Q: A lone tryptophan sits in the mostly helical site on this target, a TetR family transcriptional regulator C-terminal domain-containing protein from an unclassified Streptomyces.

The target: MAHYLAGAVDDDRDTCIARYELFLEVARRPHLRPALDAWGDAQRRAFAVELAAAGADDPEGDAAHLLTLLNGLILEQLAAPEPDFERTRLRPAIERYLVGPGSGGAM

The starting minibinder: SSSYDIDPEDYRRLKRALEDAETAEEKFRLLMEFLRRYGAVPKVSFLIEAIEENKDDPEKFKFYVEVLEVFVEYLYRRSAERRARQ

Backbone model:
């Protein structure tokens, strides 16, 4: 997944920015919140399937936390692009999360 | 490289058509035709899936189509900013 996210940021930058602009629009149009929540839940569920296949004990909780972490990294990259984003930021963050105390979720 | 370049006049025509549309289904059709002209349908695939899954719930369908309309506006703003720089 890290490779796919890096490609989106580097090669489809404007679409990536537009997605975050959409998420922030909820602050101005609160009635849209349920639709955006459902969209975010779909992303989390898809990610949780991958984590479960990789052996995660709490794939739903891990997916939620990991997506929050990854969105933060992507926003930083959009604001201040660095070379080798996938290798230097995305992969290490995912690996650190999966090894660290939080990765067990259910414990 | 930029893969889409939205004509500002085409976007203005879309906005007028959306104002005249009487149903969320008509708005969805207009938005999808627009996105297809610019090869931008892949950029909204998750939202299309949500819209299709909720076709039988008119209230949710309408909300998801409104979300799509907002996203298309942001795609336009990105395109307009690129045009201004070139």

How do they meet?

A: Binder helix 3 lies against that tryptophan, target Trp39, while helix 4 runs past target Ala18, Leu22 and Leu32. All structures and outcomes here are computed, not measured. Each variant alters the binder's best design so far, called the reference.

Q: What about Phe46Leu/Phe63Ile? Phe46, in helix 3, rests on target Trp39; Phe63, in helix 4, grazes target Leu32 and Ala35.

A: It ranks better and becomes the reference. Leu46 meets target Ala42 and Gln43, Ile63 settles against target Leu32, and binder Val44 and Leu47 reach the tryptophan. Smaller side chains may seat the helices better, though neither substitution can be credited alone.

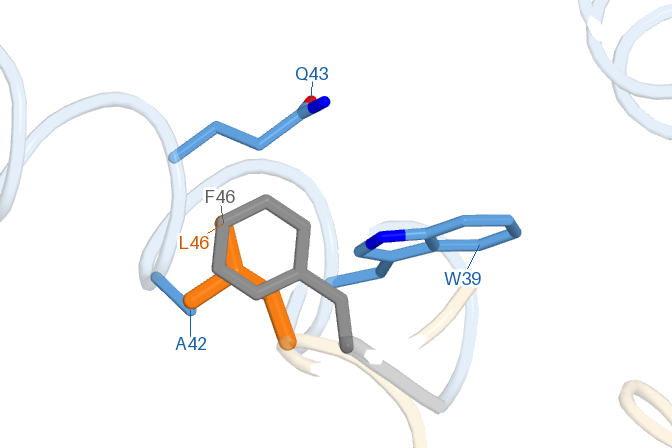
Phe46Leu, with the old side chain gray, the new one orange, and target Trp39, Ala42 and Gln43 blue. Dashes in these pictures mark polar contacts in a single prediction; the text goes by what most predictions agree on, which may be fewer bonds.

Q: Lys43, in helix 3, touches target Thr15 and forms a salt bridge with Asp12. What does Lys43Leu do?

A: The ranking hardly moves, and the reference stays. Leu43 keeps only target Thr15, suggesting the bridge is dispensable.

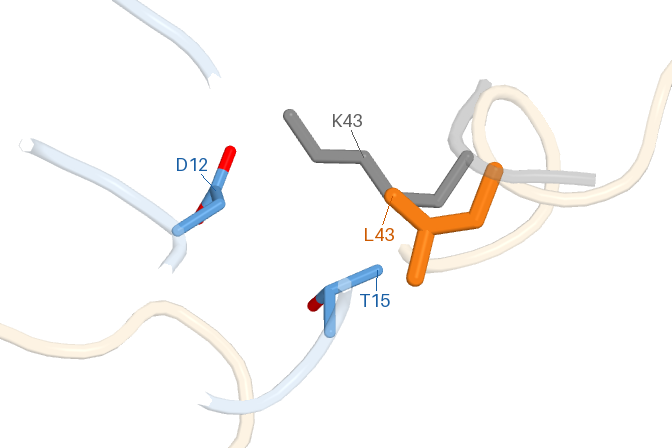
Lys43Leu beside target Asp12 and Thr15.

Q: And Ser2Val/Tyr74Trp? Loop residue Ser2 shares a backbone hydrogen bond with target Asp11. Tyr74, in helix 4, contacts target Ala18, Glu21, Leu22 and Glu25, hydrogen-bonding to the last.

A: The predicted effect is negative. Val2 keeps the backbone bond, but Trp74 loses target Leu22 and Glu25. The larger ring may fit poorly, although its effect is not isolated.

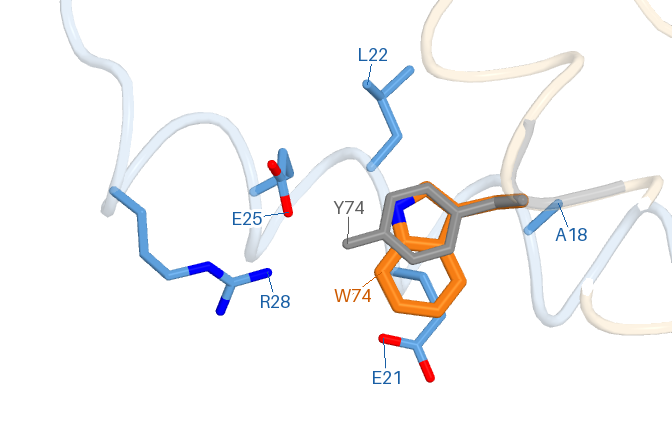
Tyr74Trp with target Ala18, Glu21, Leu22 and Glu25.

Q: Val70, in helix 4, leans on target Leu22. How does Val70Ile fare?

A: About the same, so it is not kept. Ile70 touches the same leucine, and the extra carbon apparently adds little.

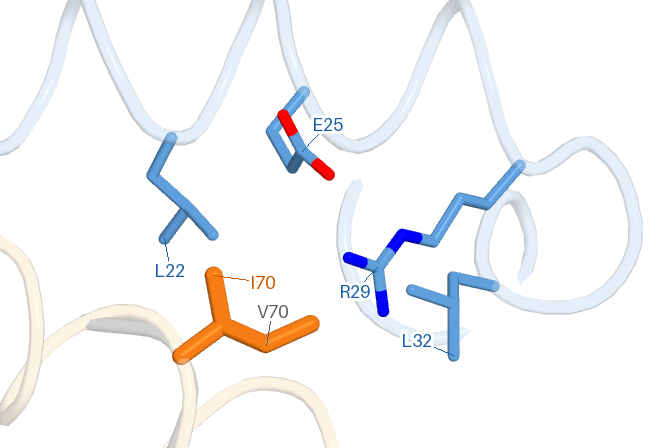
Val70Ile near target Leu22, Glu25, Arg29 and Leu32.

Q: What of Ser3Lys/Tyr64Val? Loop residue Ser3 brushes target Asp11 and Asp14; Tyr64, in helix 4, covers target Pro34, Ala35 and Ala38.

A: It ranks worse. Lys3 only skims target Asp11, and Val64 retains just target Ala35. Valine is probably too short to cover the patch, though the lysine could also matter.

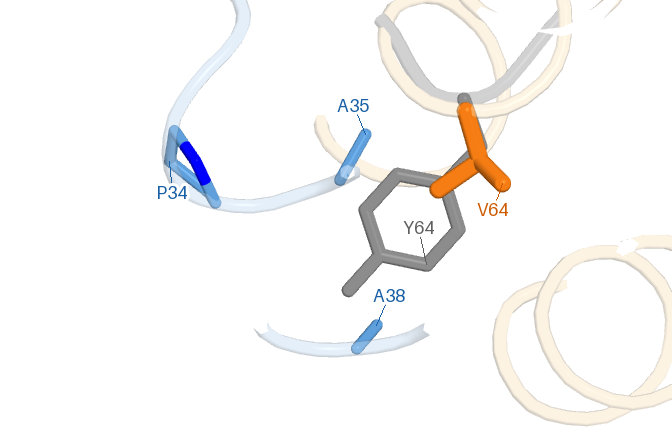
Tyr64Val beside target Pro34, Ala35 and Ala38.

Q: Tyr64Ile/Phe71Asp changes that tyrosine along with helix 4's Phe71, which contacts target Ala18, Arg19 and Trp39. What happens?

A: The variant ranks far worse. Its placement is too uncertain to describe contacts. Putting a carboxylate into a largely nonpolar contact is plausibly costly, but both rings disappear together.

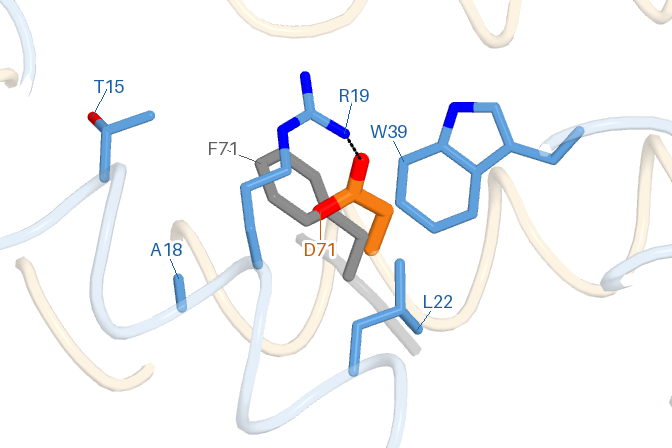
Phe71Asp with target Ala18, Arg19, Leu22 and Trp39.

Q: And Tyr64Leu alone, over target Pro34, Ala35 and Ala38?

A: The predicted effect is negative. Leu64 holds only target Ala35, which suggests that hydrophobicity cannot replace the ring's reach and flat face.

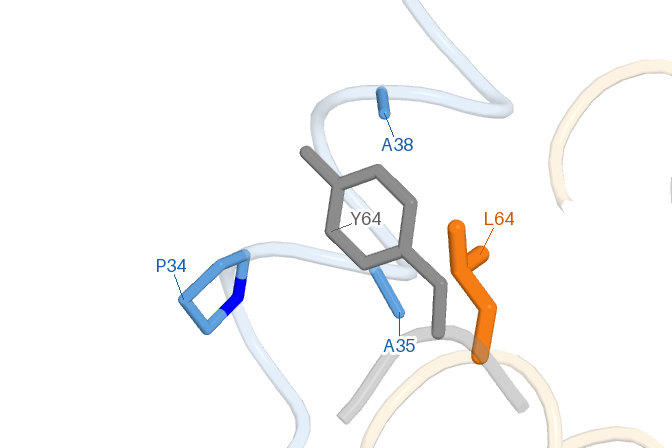
Tyr64Leu against target Pro34, Ala35 and Ala38.

Q: How about Lys43Arg/Arg78Lys? Lys43 pairs with target Asp12; Arg78, in helix 4, touches target Asp14 and Ile17 and pairs with Glu21.

A: It ranks worse. Both salt bridges survive and Arg43 adds target Ala8, so the contacts do not explain the drop.

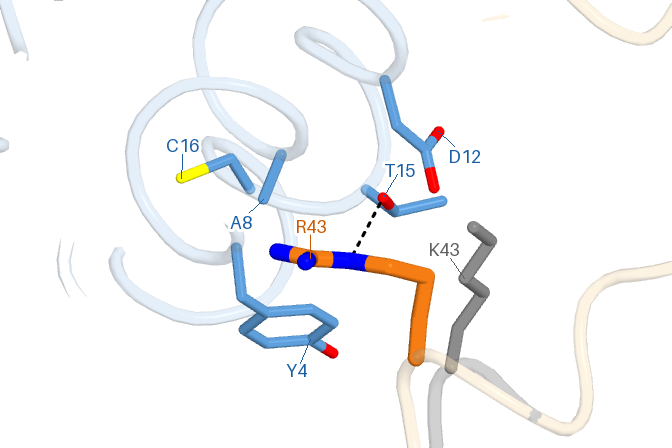
Lys43Arg near target Ala8, Asp12 and Thr15.

Q: Leu46 meets target Ala42 and Gln43, and Tyr64 spans the patch around target Ala35. What does Leu46Met/Tyr64Arg give?

A: A negative predicted effect. Met46 keeps leucine's partners, while Arg64 loses target Pro34 and Ala38. That echoes Tyr64Leu, making the missing ring a likely contributor.

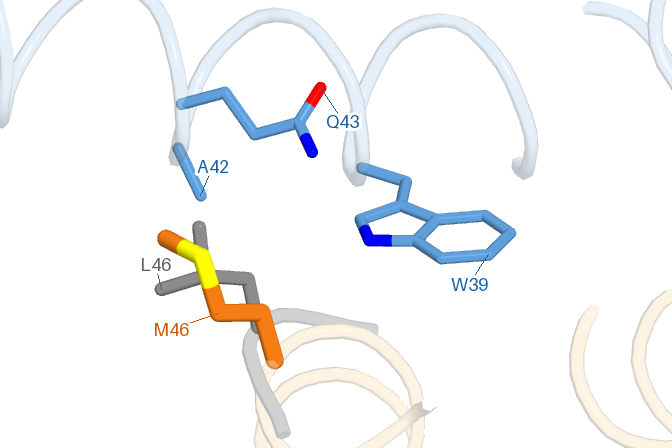
Leu46Met with target Trp39, Ala42 and Gln43.

Q: And Phe71Asn/Leu75Ile? Phe71 sits against target Ala18, Arg19 and Trp39; Leu75, a turn along, touches target Asp14.

A: This ranks worse. Asn71 contacts only target Leu22, and Ile75 scarcely reaches target Ala18. A small polar amide probably cannot fill the ring's space, though either substitution may contribute.

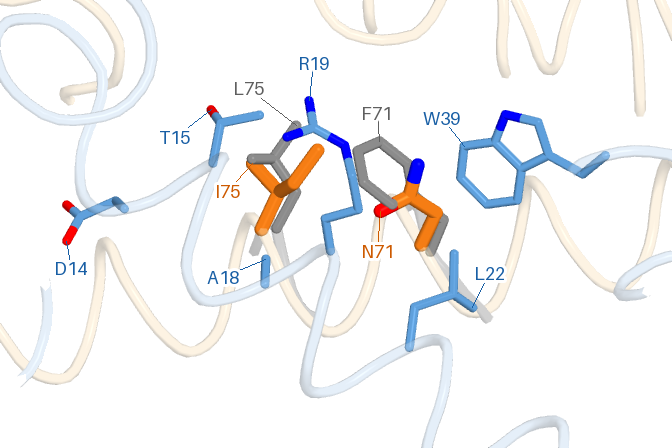
Phe71Asn/Leu75Ile among target Asp14, Ala18, Arg19, Leu22 and Trp39.

Q: What about Lys43Ala/Tyr74Gly? Lys43 touches target Asp12 and Thr15, and Tyr74 lies along the target helix from Ala18 to Glu25.

A: The predicted effect is strongly negative. The binder sits differently, and neither new residue keeps a stable contact. Lost packing and glycine's tendency to loosen helices could both be responsible.

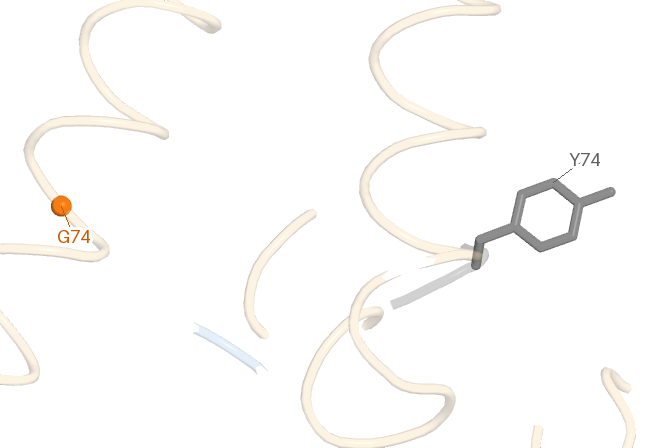
Tyr74Gly, with the old binder overlaid on the new pose and no target residue close enough to draw.

Q: Does Leu46Ile matter, where leucine meets target Ala42 and Gln43?

A: It ranks worse. Ile46 keeps both and adds target Trp39, so contacts offer no explanation. Branching close to the backbone may suit this helical position less well.

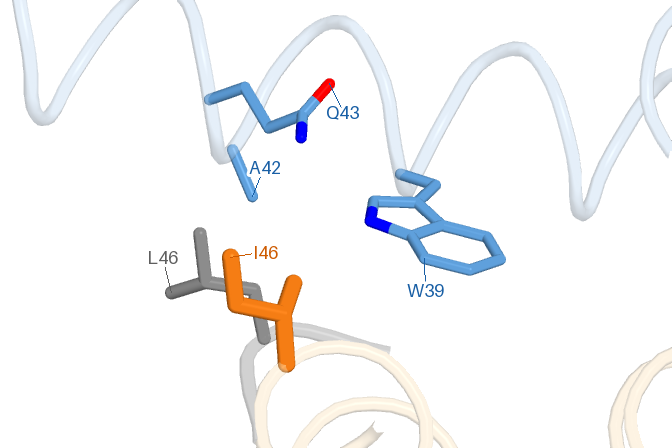
Leu46Ile beside target Trp39, Ala42 and Gln43.

Q: And Ile63Val/Tyr74Arg? Ile63 rests on target Leu32, while Tyr74's contacts include target Leu22 and the hydrogen bond to Glu25.

A: The predicted effect is neutral, leaving the reference unchanged. Val63 still reaches target Leu32. Arg74 keeps target Ala18 and Glu21 and forms a salt bridge with Glu25, perhaps offsetting the loss of Leu22.

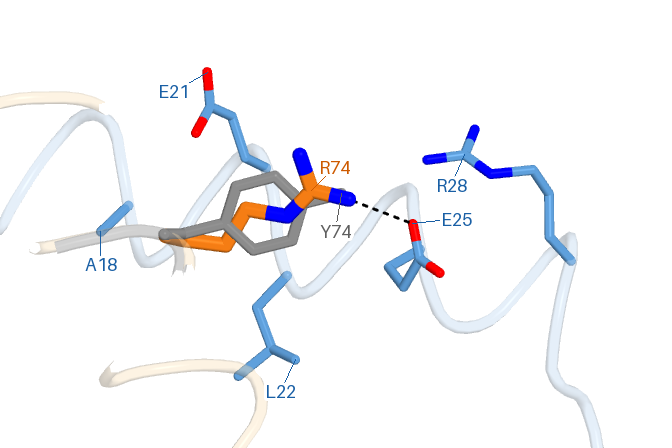
Tyr74Arg with target Ala18, Glu21, Leu22 and Glu25.

Q: What does Ile63Arg do at that contact with target Leu32?

A: It ranks worse. Arg63 touches target His31 instead, and giving up the nonpolar contact with leucine is the likely cost.

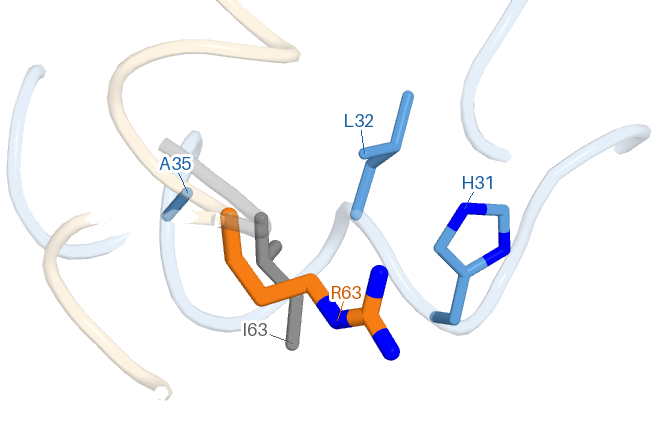
Ile63Arg near target His31, Leu32 and Ala35.

Q: How does Ser1Ala/Phe71Val fare? Terminal Ser1 makes a backbone hydrogen bond with target Asp11; Phe71 contacts target Ala18, Arg19 and Trp39.

A: It ranks far worse. Ala1 has no lasting contact, Val71 keeps only the tryptophan, and binder Val70 and Tyr74 lose target Leu22. Every variant replacing Phe71 suffers, implicating its ring, although each carries another substitution.

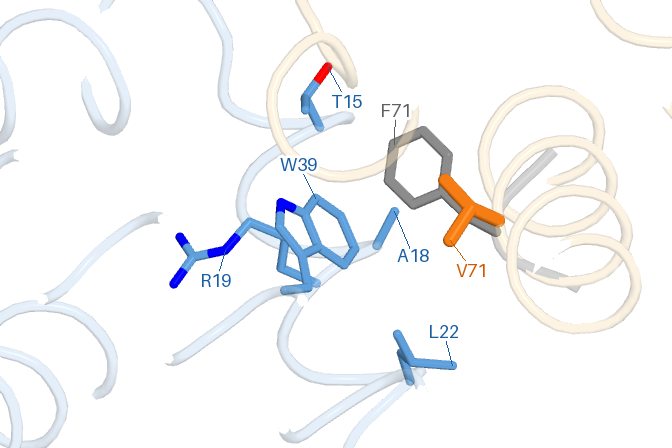
Phe71Val with target Ala18, Arg19, Leu22 and Trp39.

Q: Val67, in helix 4, touches target Leu22, Leu32 and Ala35. What about Val67Phe?

A: The predicted effect is positive, and this becomes the reference. Phe67 keeps those partners and adds target Val26, Leu36 and Trp39. The ring seems to fill a hydrophobic pocket that valine only partly occupies.

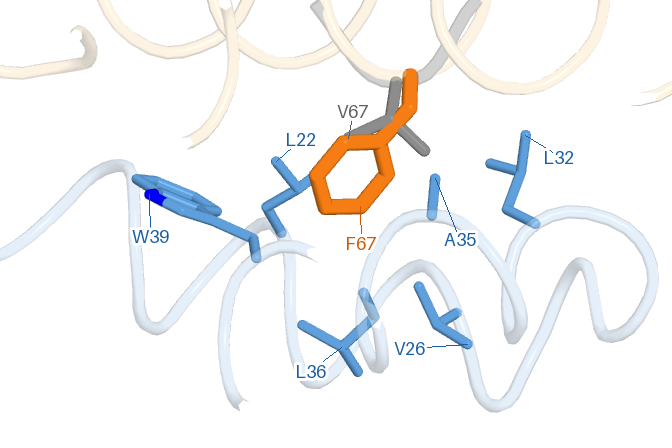
Val67Phe among target Leu22, Val26, Leu32, Ala35, Leu36 and Trp39.

Q: And Ala50Val/Tyr74Phe? Ala50, in helix 3, grazes target Ala38; Tyr74 now hydrogen-bonds to target Glu25 and Arg28.

A: It ranks better and is carried forward. Val50 presses against target Ala38, while Phe74 keeps target Ala18, Glu21, Leu22 and Glu25 without the hydrogen bonds. The hydroxyl appears unnecessary, but the gain could come from either substitution.

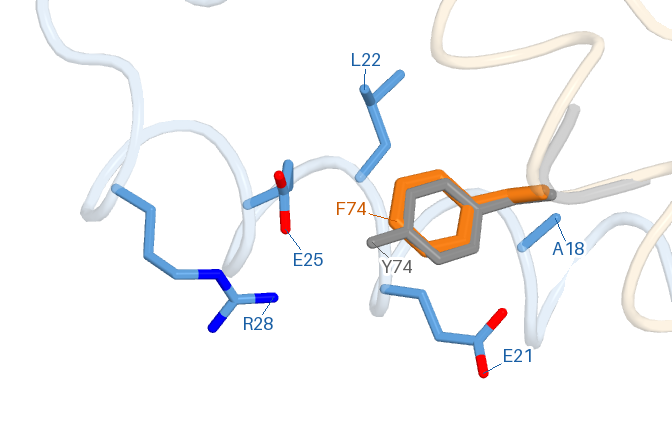
Tyr74Phe beside target Ala18, Glu21, Leu22, Glu25 and Arg28.

Q: Which design is best overall?

A: The one carrying Phe46Leu/Ala50Val/Phe63Ile/Val67Phe/Tyr74Phe. It ranks far better than the start, and its interface is predicted with confidence.

Its sequence: SSSYDIDPEDYRRLKRALEDAETAEEKFRLLMEFLRRYGAVPKVSLLIEVIEENKDDPEKFKIYVEFLEVFVEFLYRRSAERRARQ

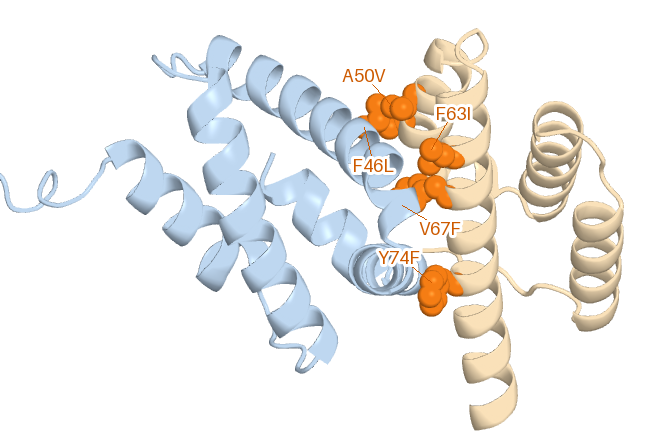
The final complex, with the target pale blue, the binder pale orange and side chains that differ from the start as orange spheres.

Q: What does this target want from a binder?

A: The predictions favor a row of aromatic rings along binder helix 4: Tyr64 over target Pro34, Ala35 and Ala38, Phe67 and Phe71 between target Leu22 and Trp39, and Phe74 beside target Ala18 and Glu21. Medium-sized aliphatic side chains flank them, with binder Leu46 by the tryptophan, Val50 on target Ala38 and Ile63 on target Leu32. Individual polar contacts, such as binder Lys43's salt bridge, seem to matter less.

On the binder, the predictions argue against losing the ring at 64, or placing arginine at 63 or isoleucine at 46. With less certainty, since those substitutions come in pairs, they also disfavor small or polar residues at 71 and glycine or tryptophan at 74.